Student: The target is an HPt domain-containing protein from Paenibacillus: MAHSDDEYNEKLKRIIRQAQTLFLQDAASRMSEVEAGLRQWTEHELSFDETVDLIHRHVHALKGVALTIQYDDIDLVCKQILERVHTVEEDRSTGEGYDDAAEHHEMSEFASELGLLKQLLGQYG

The starting nanobody, numbered sequentially along its chain, is: QVKLEESGGGLVQAGGSLRLSCAASGRTRYVFAMGWFRQTPGKERELVAAILLGNGNTHYADSVKGRFTISRDNAKSTVYLQMNSLKPEDTAVYYCAAGVIIDSLDYWGPGTQVTVSS

Predicted complex (target, then binder):
């Protein structure tokens, strides 16, 4: 039974490493899209709400996988970003819109969190 | 859109100090991160120090921690790099960079030479 346990553990490690490789490739693509969206927002080609929706979609996708492939730090940062998304979405749904200064502040905070996420992803790649 | 100009470089003896400045002009409203990179011939640019303009949080390369300090003046759209206890290995062209996130390469200054002699 000791050989079976070692064999199963090695198979699991190999599967996780393969999933991590695919995840990092997908994450690089998603981060590129988010960065393009941030740039479009600065050029007034994307609204604040559209940019937050873009961040939401890509970060949610990354969080959905990160923990299962043992990237706990990625999962944590994704959670922080999604909590900010939910706060913005709650404010939007209550009719309390964001003025220009509040949008600028929130996007600055998103940019800080996304920058940390990008750094963490780069450490694994 | 955003223009960056460095100043304060030059020649200094080992152990000395220099203060670099980077003034940003243009559409600086959407610049949320600024930093200093350096490059020696034949090597890729490396991050030296970065600052988040919204909250003032800083990041430093290990090779400069305790010797270099990055700071900001948001009213002047300017960041500074105080370089103390300079070593010959700090010799490089120092570039200011700015963007929306850390490690963004959207805007770069022309660079300023720092030379540290033995």
């Amino acid at each position: 039974m000791a050989h079976s346990d070692d064999e199963y553990n090695e198979k699991l490690k190999r599967i996780i490493r393969q999933a991590q490789t695919l995840f990092l490739q997908d994450a690089a693509s998603r981060m590129s899209e988010v960065e393009a969206g941030l740039r479009q927002w600065t050029e007034h080609e994307l609204s604040f709400d559209e940019t937050v929706d873009l961040i939401h979609r890509h970060v949610h996708a990354l969080k959905g996988v990160a923990l299962t492939i043992q990237y706990d730090d990625i999962d944590l940062v994704c959670k922080q970003i999604l909590e900010r998304v939910h706060t913005v979405e709650e404010d939007r749904s209550t009719g309390e819109g964001y003025d220009d200064a509040a949008e600028h502040h929130e996007m600055s905070e998103f940019a800080s969190e996304l920058g940390l996420l990008k750094q963490l992803l780069g450490q694994y790649g | 859109q955003v223009k960056l100009e460095e100043s304060g470089g030059g020649l200094v003896q080992a152990g000395g100090s220099l203060r670099l400045s980077c003034a940003a002009s243009g559409r600086t409203r959407y610049v949320f991160a600024m930093g200093w990179f350096r490059q020696t011939p034949g090597k890729e640019r490396e991050l030296v120090a970065a600052i988040l303009l919204g909250n003032g949080n800083t990041h430093y390369a290990d090779s400069v921690k305790g010797r270099f300090t990055i700071s900001r003046d948001n009213a002047k759209s300017t960041v500074y790099l105080q370089m103390n206890s300079l070593k010959p290995e700090d010799t490089a062209v120092y570039y200011c960079a700015a963007g929306v996130i850390i490690d963004s390469l959207d805007y770069w200054g022309p660079g300023t030479q720092v030379t540290v002699s033995s």

Tutor: Every structure and binding verdict here comes from prediction, and none from measurement.

Student: The first step is D106T in the binder's CDR3, where D106 forms a salt bridge with target R39. True or false: the variant binds less well than the starting design.

Tutor: True, it is predicted to bind less well, with no reliable pose. Short, neutral threonine probably offers R39 little in exchange for the lost charge pairing.

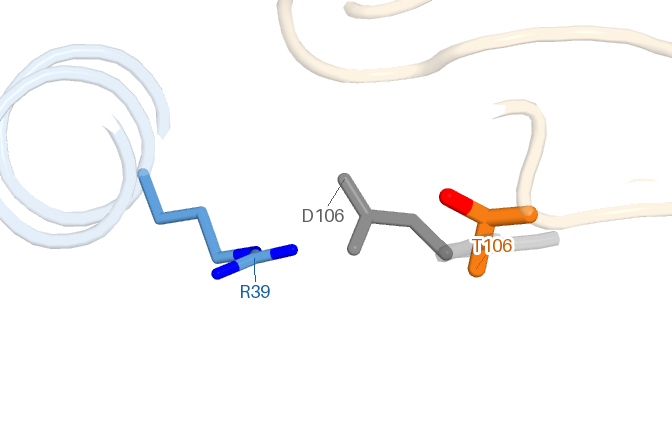
D106T near target R39, with the old side chain gray, the new one orange and target residues blue. Here and below, any dashes link polar atoms that lie close in one sampled model; some don't hold up in repeat predictions, and the text doesn't count them.

Student: Next come R29F and Y30G in CDR1, with I101L in CDR3. R29 forms a salt bridge with target D100, touches H104 and makes a backbone hydrogen bond with it. Y30 lies against target W41, T42 and H104, and I101 against E35 and A111. Do these replacements reduce affinity?

Tutor: Yes, predicted affinity decreases, and the placement becomes uncertain. Glycine removes an entire ring from the interface, but any of the three could be responsible.

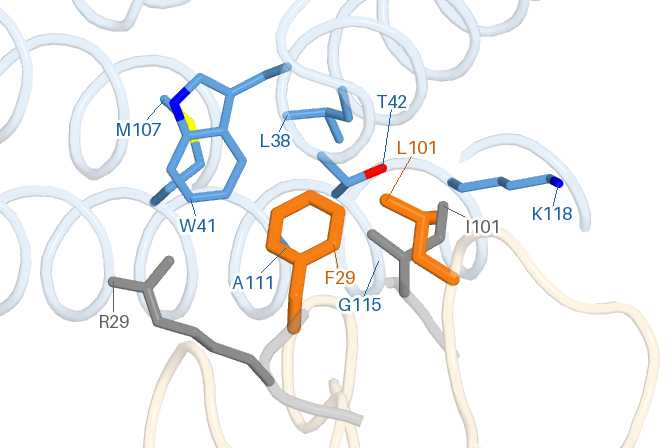
I101L and R29F, with target residues including L38, W41, T42 and A111.

Student: In CDR2, L52 rests against target S112. Is L52E likely to strengthen binding?

Tutor: Yes, the predicted gain is large. E52 keeps that contact and adds a hydrogen bond to S112, whose hydroxyl plausibly prefers a carboxylate to a hydrocarbon. Binder I101 also trades target E35 for L38. This design becomes the template, the best so far on which further replacements are made.

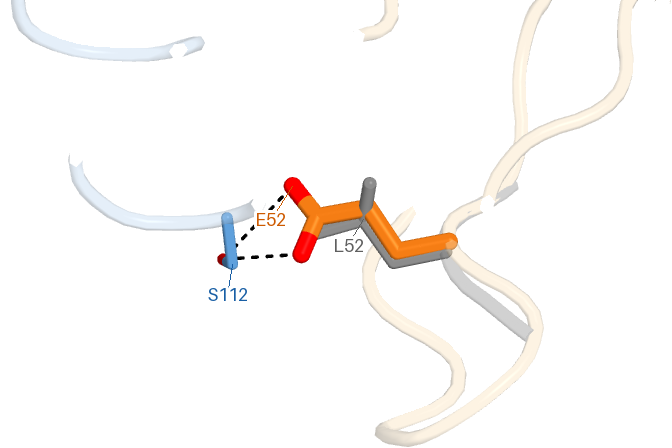
L52E beside target S112.

Student: Now H59L in CDR2, with V100L and D106Y in CDR3. H59 grazes target Q119, V100 contacts L38, and D106 pairs with R39. Would this be a stronger or a weaker candidate?

Tutor: Stronger, the models suggest, and all three enter the template. L59 settles against target Q119, the longer L100 reaches R39 and T42 as well as L38, and Y106 lies against R39. Broader packing may outweigh the lost salt bridge, though the credit can't be divided.

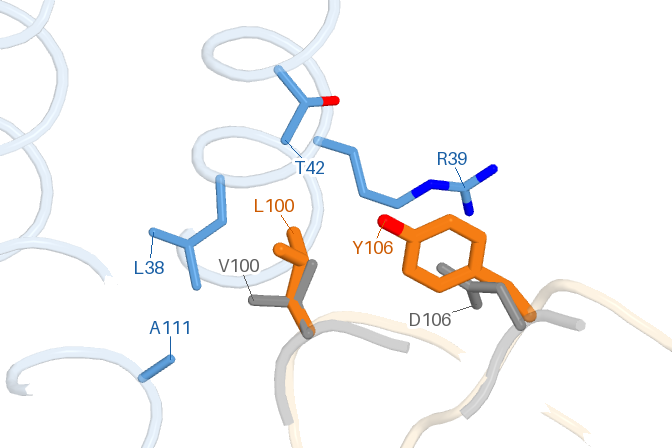
V100L and D106Y with target L38, R39, T42 and A111.

Student: R27 in CDR1 hydrogen-bonds to the backbone of target T42, Y30 contacts W41, T42 and H104, and Y106 contacts R39. How do R27G, Y30F and Y106R look for binding?

Tutor: Very poor: predicted binding deteriorates sharply, leaving no trustworthy pose. Glycine cannot supply a side-chain hydrogen bond, phenylalanine lacks tyrosine's hydroxyl, and R106 could repel target R39. Their effects aren't separated.

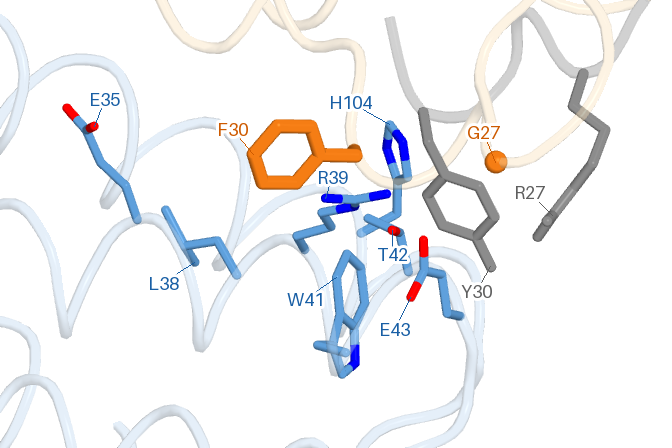
Y30F and R27G, with target residues including W41, T42, E43 and H104.

Student: Consider Y30A, L59M and, in CDR3, D103I. Y30 covers target W41, T42 and H104, L59 meets Q119, and D103 meets K118. True or false: this binds less well than the template.

Tutor: True, much less well in the predictions. A30 retains only target T42 and M59 just brushes Q119, although I103 reaches both K118 and Q119. Binder R29 loses its D100 salt bridge and its packing against H104, and I101 loses A111. Removing the ring may loosen CDR1.

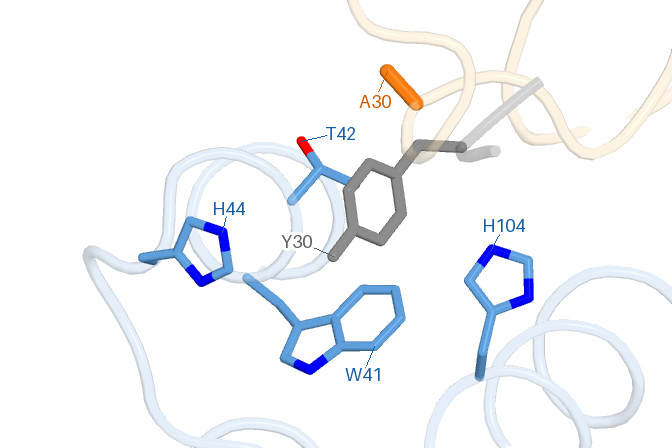
Y30A with target W41, T42, H44 and H104.

Student: Does Y30M alone, replacing that ring against target W41, T42 and H104, reduce affinity?

Tutor: Yes, computed affinity falls steeply, and no convincing pose emerges. Hydrophobic bulk is apparently not enough. A flexible methionine probably cannot match tyrosine's flat face among the target's rings.

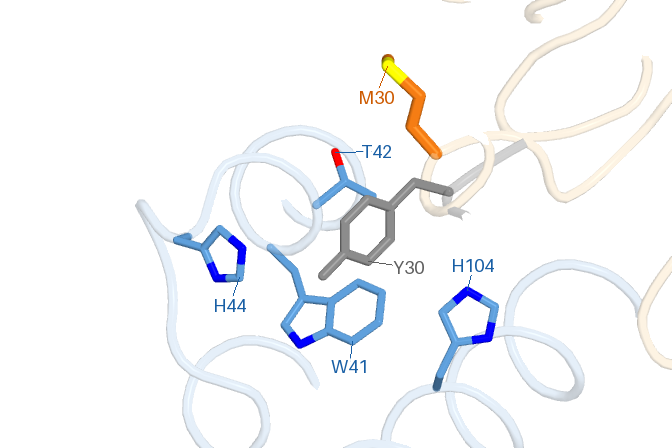
Y30M with target W41, T42, H44 and H104.

Student: Are R29S and Y30R likely to strengthen binding? R29 engages target D100 and H104, and Y30 still sits by W41, T42 and H104.

Tutor: No, they are predicted to weaken it greatly. S29 keeps only the backbone bond to H104. R30 touches target W41, T42 and H44, hydrogen-bonding to H44 and the W41 backbone. Binder L100 trades R39 for W41, and Y106 gains a hydrogen bond to T42 while R27 loses its own. The new bonds may not repay the lost packing against H104.

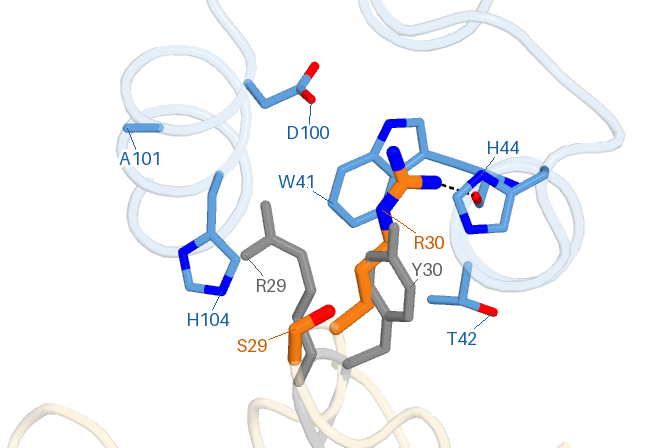
Y30R and R29S, with target residues including W41, H44, D100 and H104.

Student: L59 touches target Q119, and I101 now touches E35, L38 and A111. Would L59W with I101D make a stronger or a weaker candidate?

Tutor: Far weaker, it seems, as the models cannot place it with confidence. Aspartate would bring negative charge beside target E35 and a hydrophobic patch, though the bulky tryptophan could also interfere.

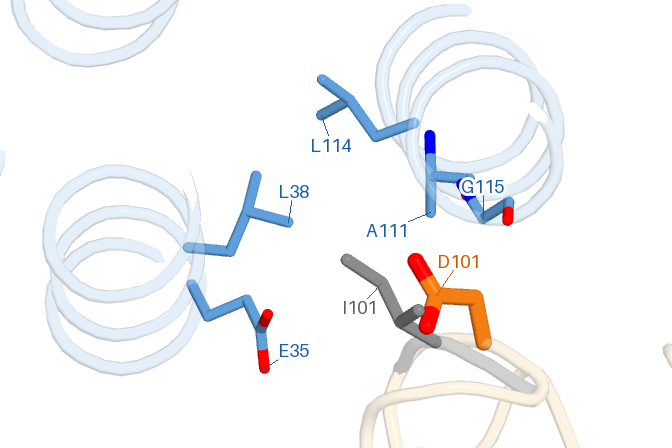
I101D laid onto the earlier design's pose, with target residues including E35, L38 and A111.

Student: How does I101K look, at that same contact with target E35, L38 and A111?

Tutor: Poor, with a large predicted loss and no dependable pose. Lysine might in principle pair with E35, but the site seems to want a hydrophobic side chain more than either charge.

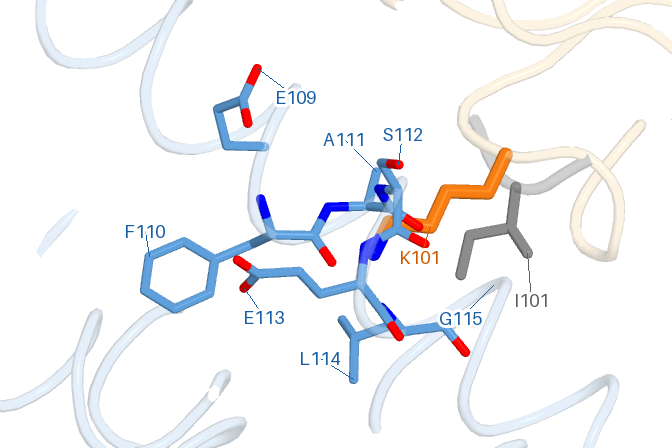
I101K laid onto the earlier design's pose, with target residues including A111, L114 and G115.

Student: Take R29F with Y106F, where R29 engages target D100 and H104, and Y106 contacts R39. True or false: this binds less well than the template.

Tutor: True, and by a wide predicted margin. F29 keeps both the packing and the backbone bond with H104 but loses the salt bridge, while F106 still meets R39. The pose shifts, and binder L100 loses R39. These contacts don't fully explain so large a drop.

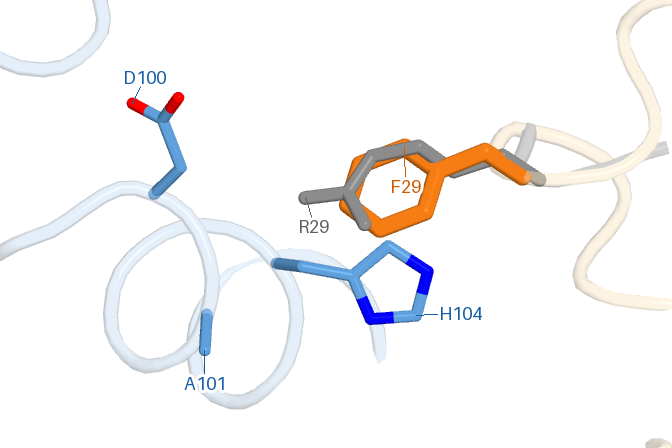
R29F with target D100, A101 and H104.

Student: Does R29H alone reduce affinity, given R29's salt bridge to target D100 and its contacts with H104?

Tutor: No, predicted affinity seems steady, and the template keeps R29. H29 preserves the backbone bond and packing with H104 without the salt bridge, which suggests that the charge pair is dispensable.

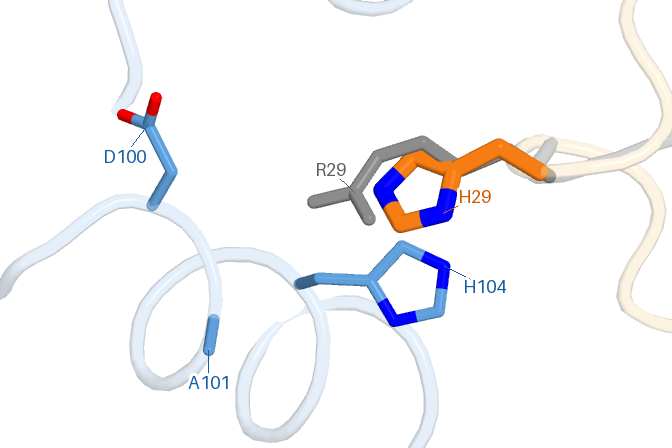
R29H with target D100, A101 and H104.

Student: Is I101V, where isoleucine meets target E35, L38 and A111, likely to strengthen binding?

Tutor: No, it probably weakens it severely, and the modelled pose is unreliable. Valine is just one carbon smaller, so this site appears to demand isoleucine's reach and shape as well as its hydrophobicity.

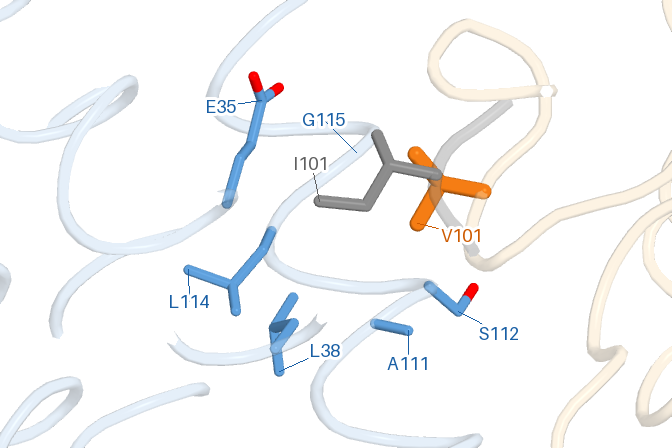
I101V, with target residues including E35, L38, A111 and L114.

Student: Next are N55W in CDR2, with S104I and Y107F in CDR3. N55 hydrogen-bonds to target S112, binder S104 does so to target E35, and Y107 has no consistent contact. Stronger or weaker?

Tutor: Much weaker in the predictions, with no well-defined placement. Swapping two small hydrogen-bonding residues for larger hydrophobic ones may leave their polar partners unsatisfied, but no single replacement can be blamed.

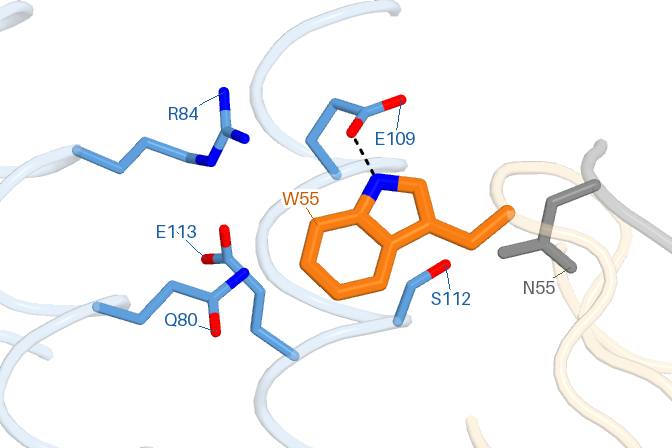
N55W, with target residues including E109, S112 and E113.

Student: How do R29Y and D103T look? R29 engages target D100 and H104, and D103 lies against K118.

Tutor: Promising: predicted binding improves, and both join the template. Y29 gives up the salt bridge but keeps the backbone bond and packing with H104, while T103 contacts Q119 as well as K118. The tyrosine ring or threonine's added contact could account for the gain.

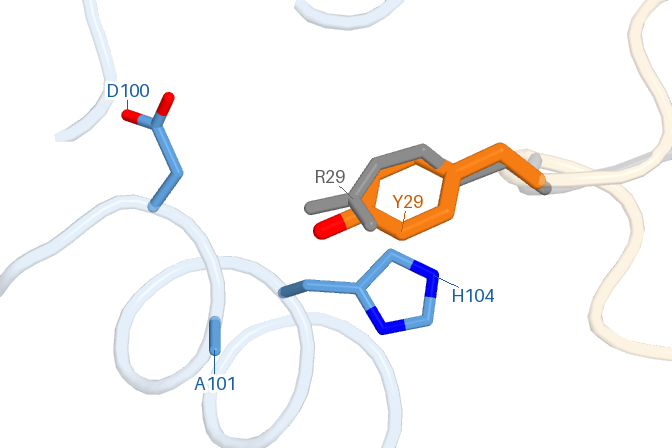
R29Y with target D100, A101 and H104.

Student: Now Y29W and N55Y. Y29 has the backbone bond and packing with target H104, and N55 hydrogen-bonds to S112. True or false: this binds less well than the template.

Tutor: True, modelled binding is weaker. W29 keeps the same H104 contacts. Y55 touches target E109 and S112, but its hydrogen bond moves to E109. The bond to S112 may be the more useful one, or the larger rings may fit less comfortably.

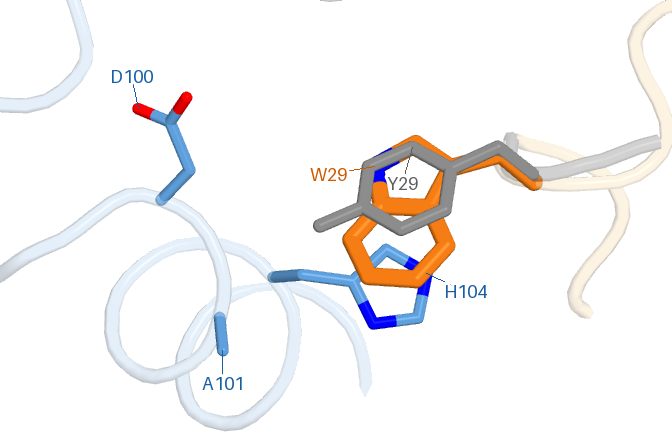
Y29W with target D100, A101 and H104.

Student: F32 in CDR1 nestles among target W41, H104, M107, S108 and A111. N55 bonds to S112, and I102 in CDR3 skims G115 and Q119. Do F32D, N55W and I102G reduce affinity?

Tutor: Yes, predicted affinity plunges, and no credible pose remains. A charge in F32's largely hydrophobic pocket is a plausible cause, although N55W and I102G may contribute.

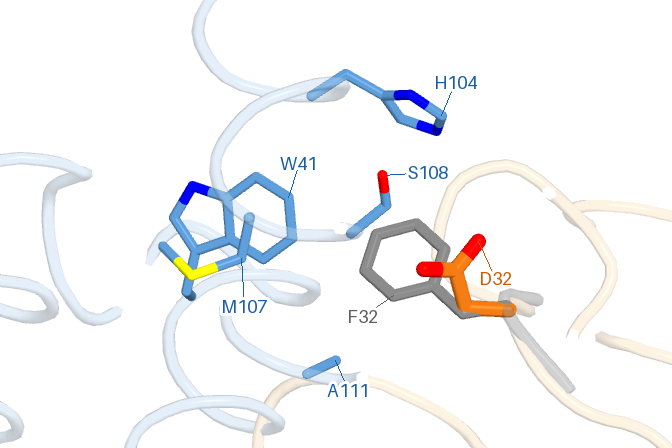
F32D laid onto the earlier design's pose, with target W41, H104, M107, S108 and A111.

Student: Y30 now rests on target W41 and T42, and Y106 on R39. Are Y30D and Y106F likely to strengthen binding?

Tutor: No, they are expected to weaken it greatly, and the pose is in doubt. Aspartate seems ill suited to covering W41, while the cost of removing Y106's hydroxyl is never isolated.

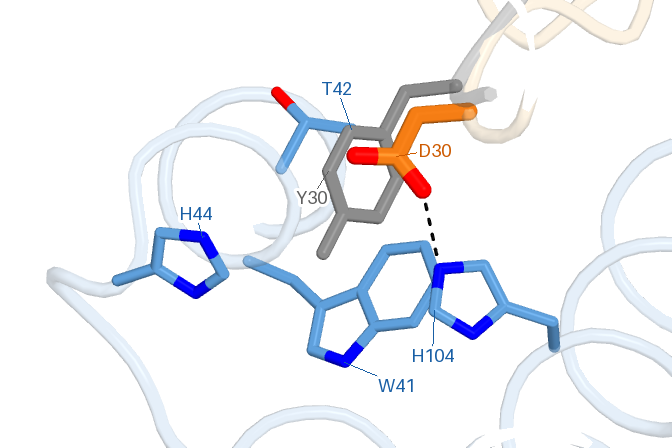
Y30D with target W41, T42, H44 and H104.

Student: Which design comes out best overall?

Tutor: The template carrying R29Y, L52E, H59L, V100L, D103T and D106Y. It is predicted to bind far better than the start, with a confidently modelled interface: QVKLEESGGGLVQAGGSLRLSCAASGRTYYVFAMGWFRQTPGKERELVAAIELGNGNTLYADSVKGRFTISRDNAKSTVYLQMNSLKPEDTAVYYCAAGLIITSLYYWGPGTQVTVSS

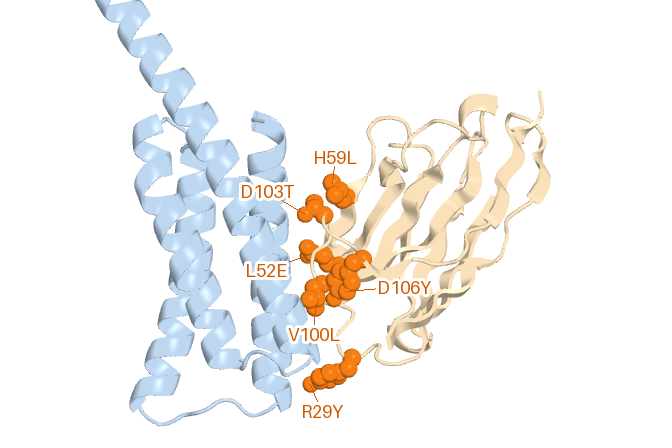
The final complex, with the target pale blue, the binder pale orange and side chains that differ from the start as orange spheres.

Student: What does this target want from a binder?

Tutor: The predictions favor aromatic and hydrophobic cover for its helices. That means binder Y30 against target W41 and T42, F32 between W41, H104 and M107, and I101 against L38 and A111, with L100 and Y106 extending the cover to R39. Binder position 29 keeps its backbone bond and packing with target H104 in the favored designs, using arginine, histidine or tyrosine.

Around that core, they favor matched polar partners: binder E52 and N55 for target S112, S104 for E35, and R27 for the T42 backbone and a salt bridge with E43. Binder L59 and T103 cover the edge at target Q119. Of the retained replacements, only L52E shows its benefit alone.

The predictions argue against replacing Y30 and against shortening or charging I101. With less certainty, since these come in combinations, they also disfavor a charge at binder position 32 and large rings at 55.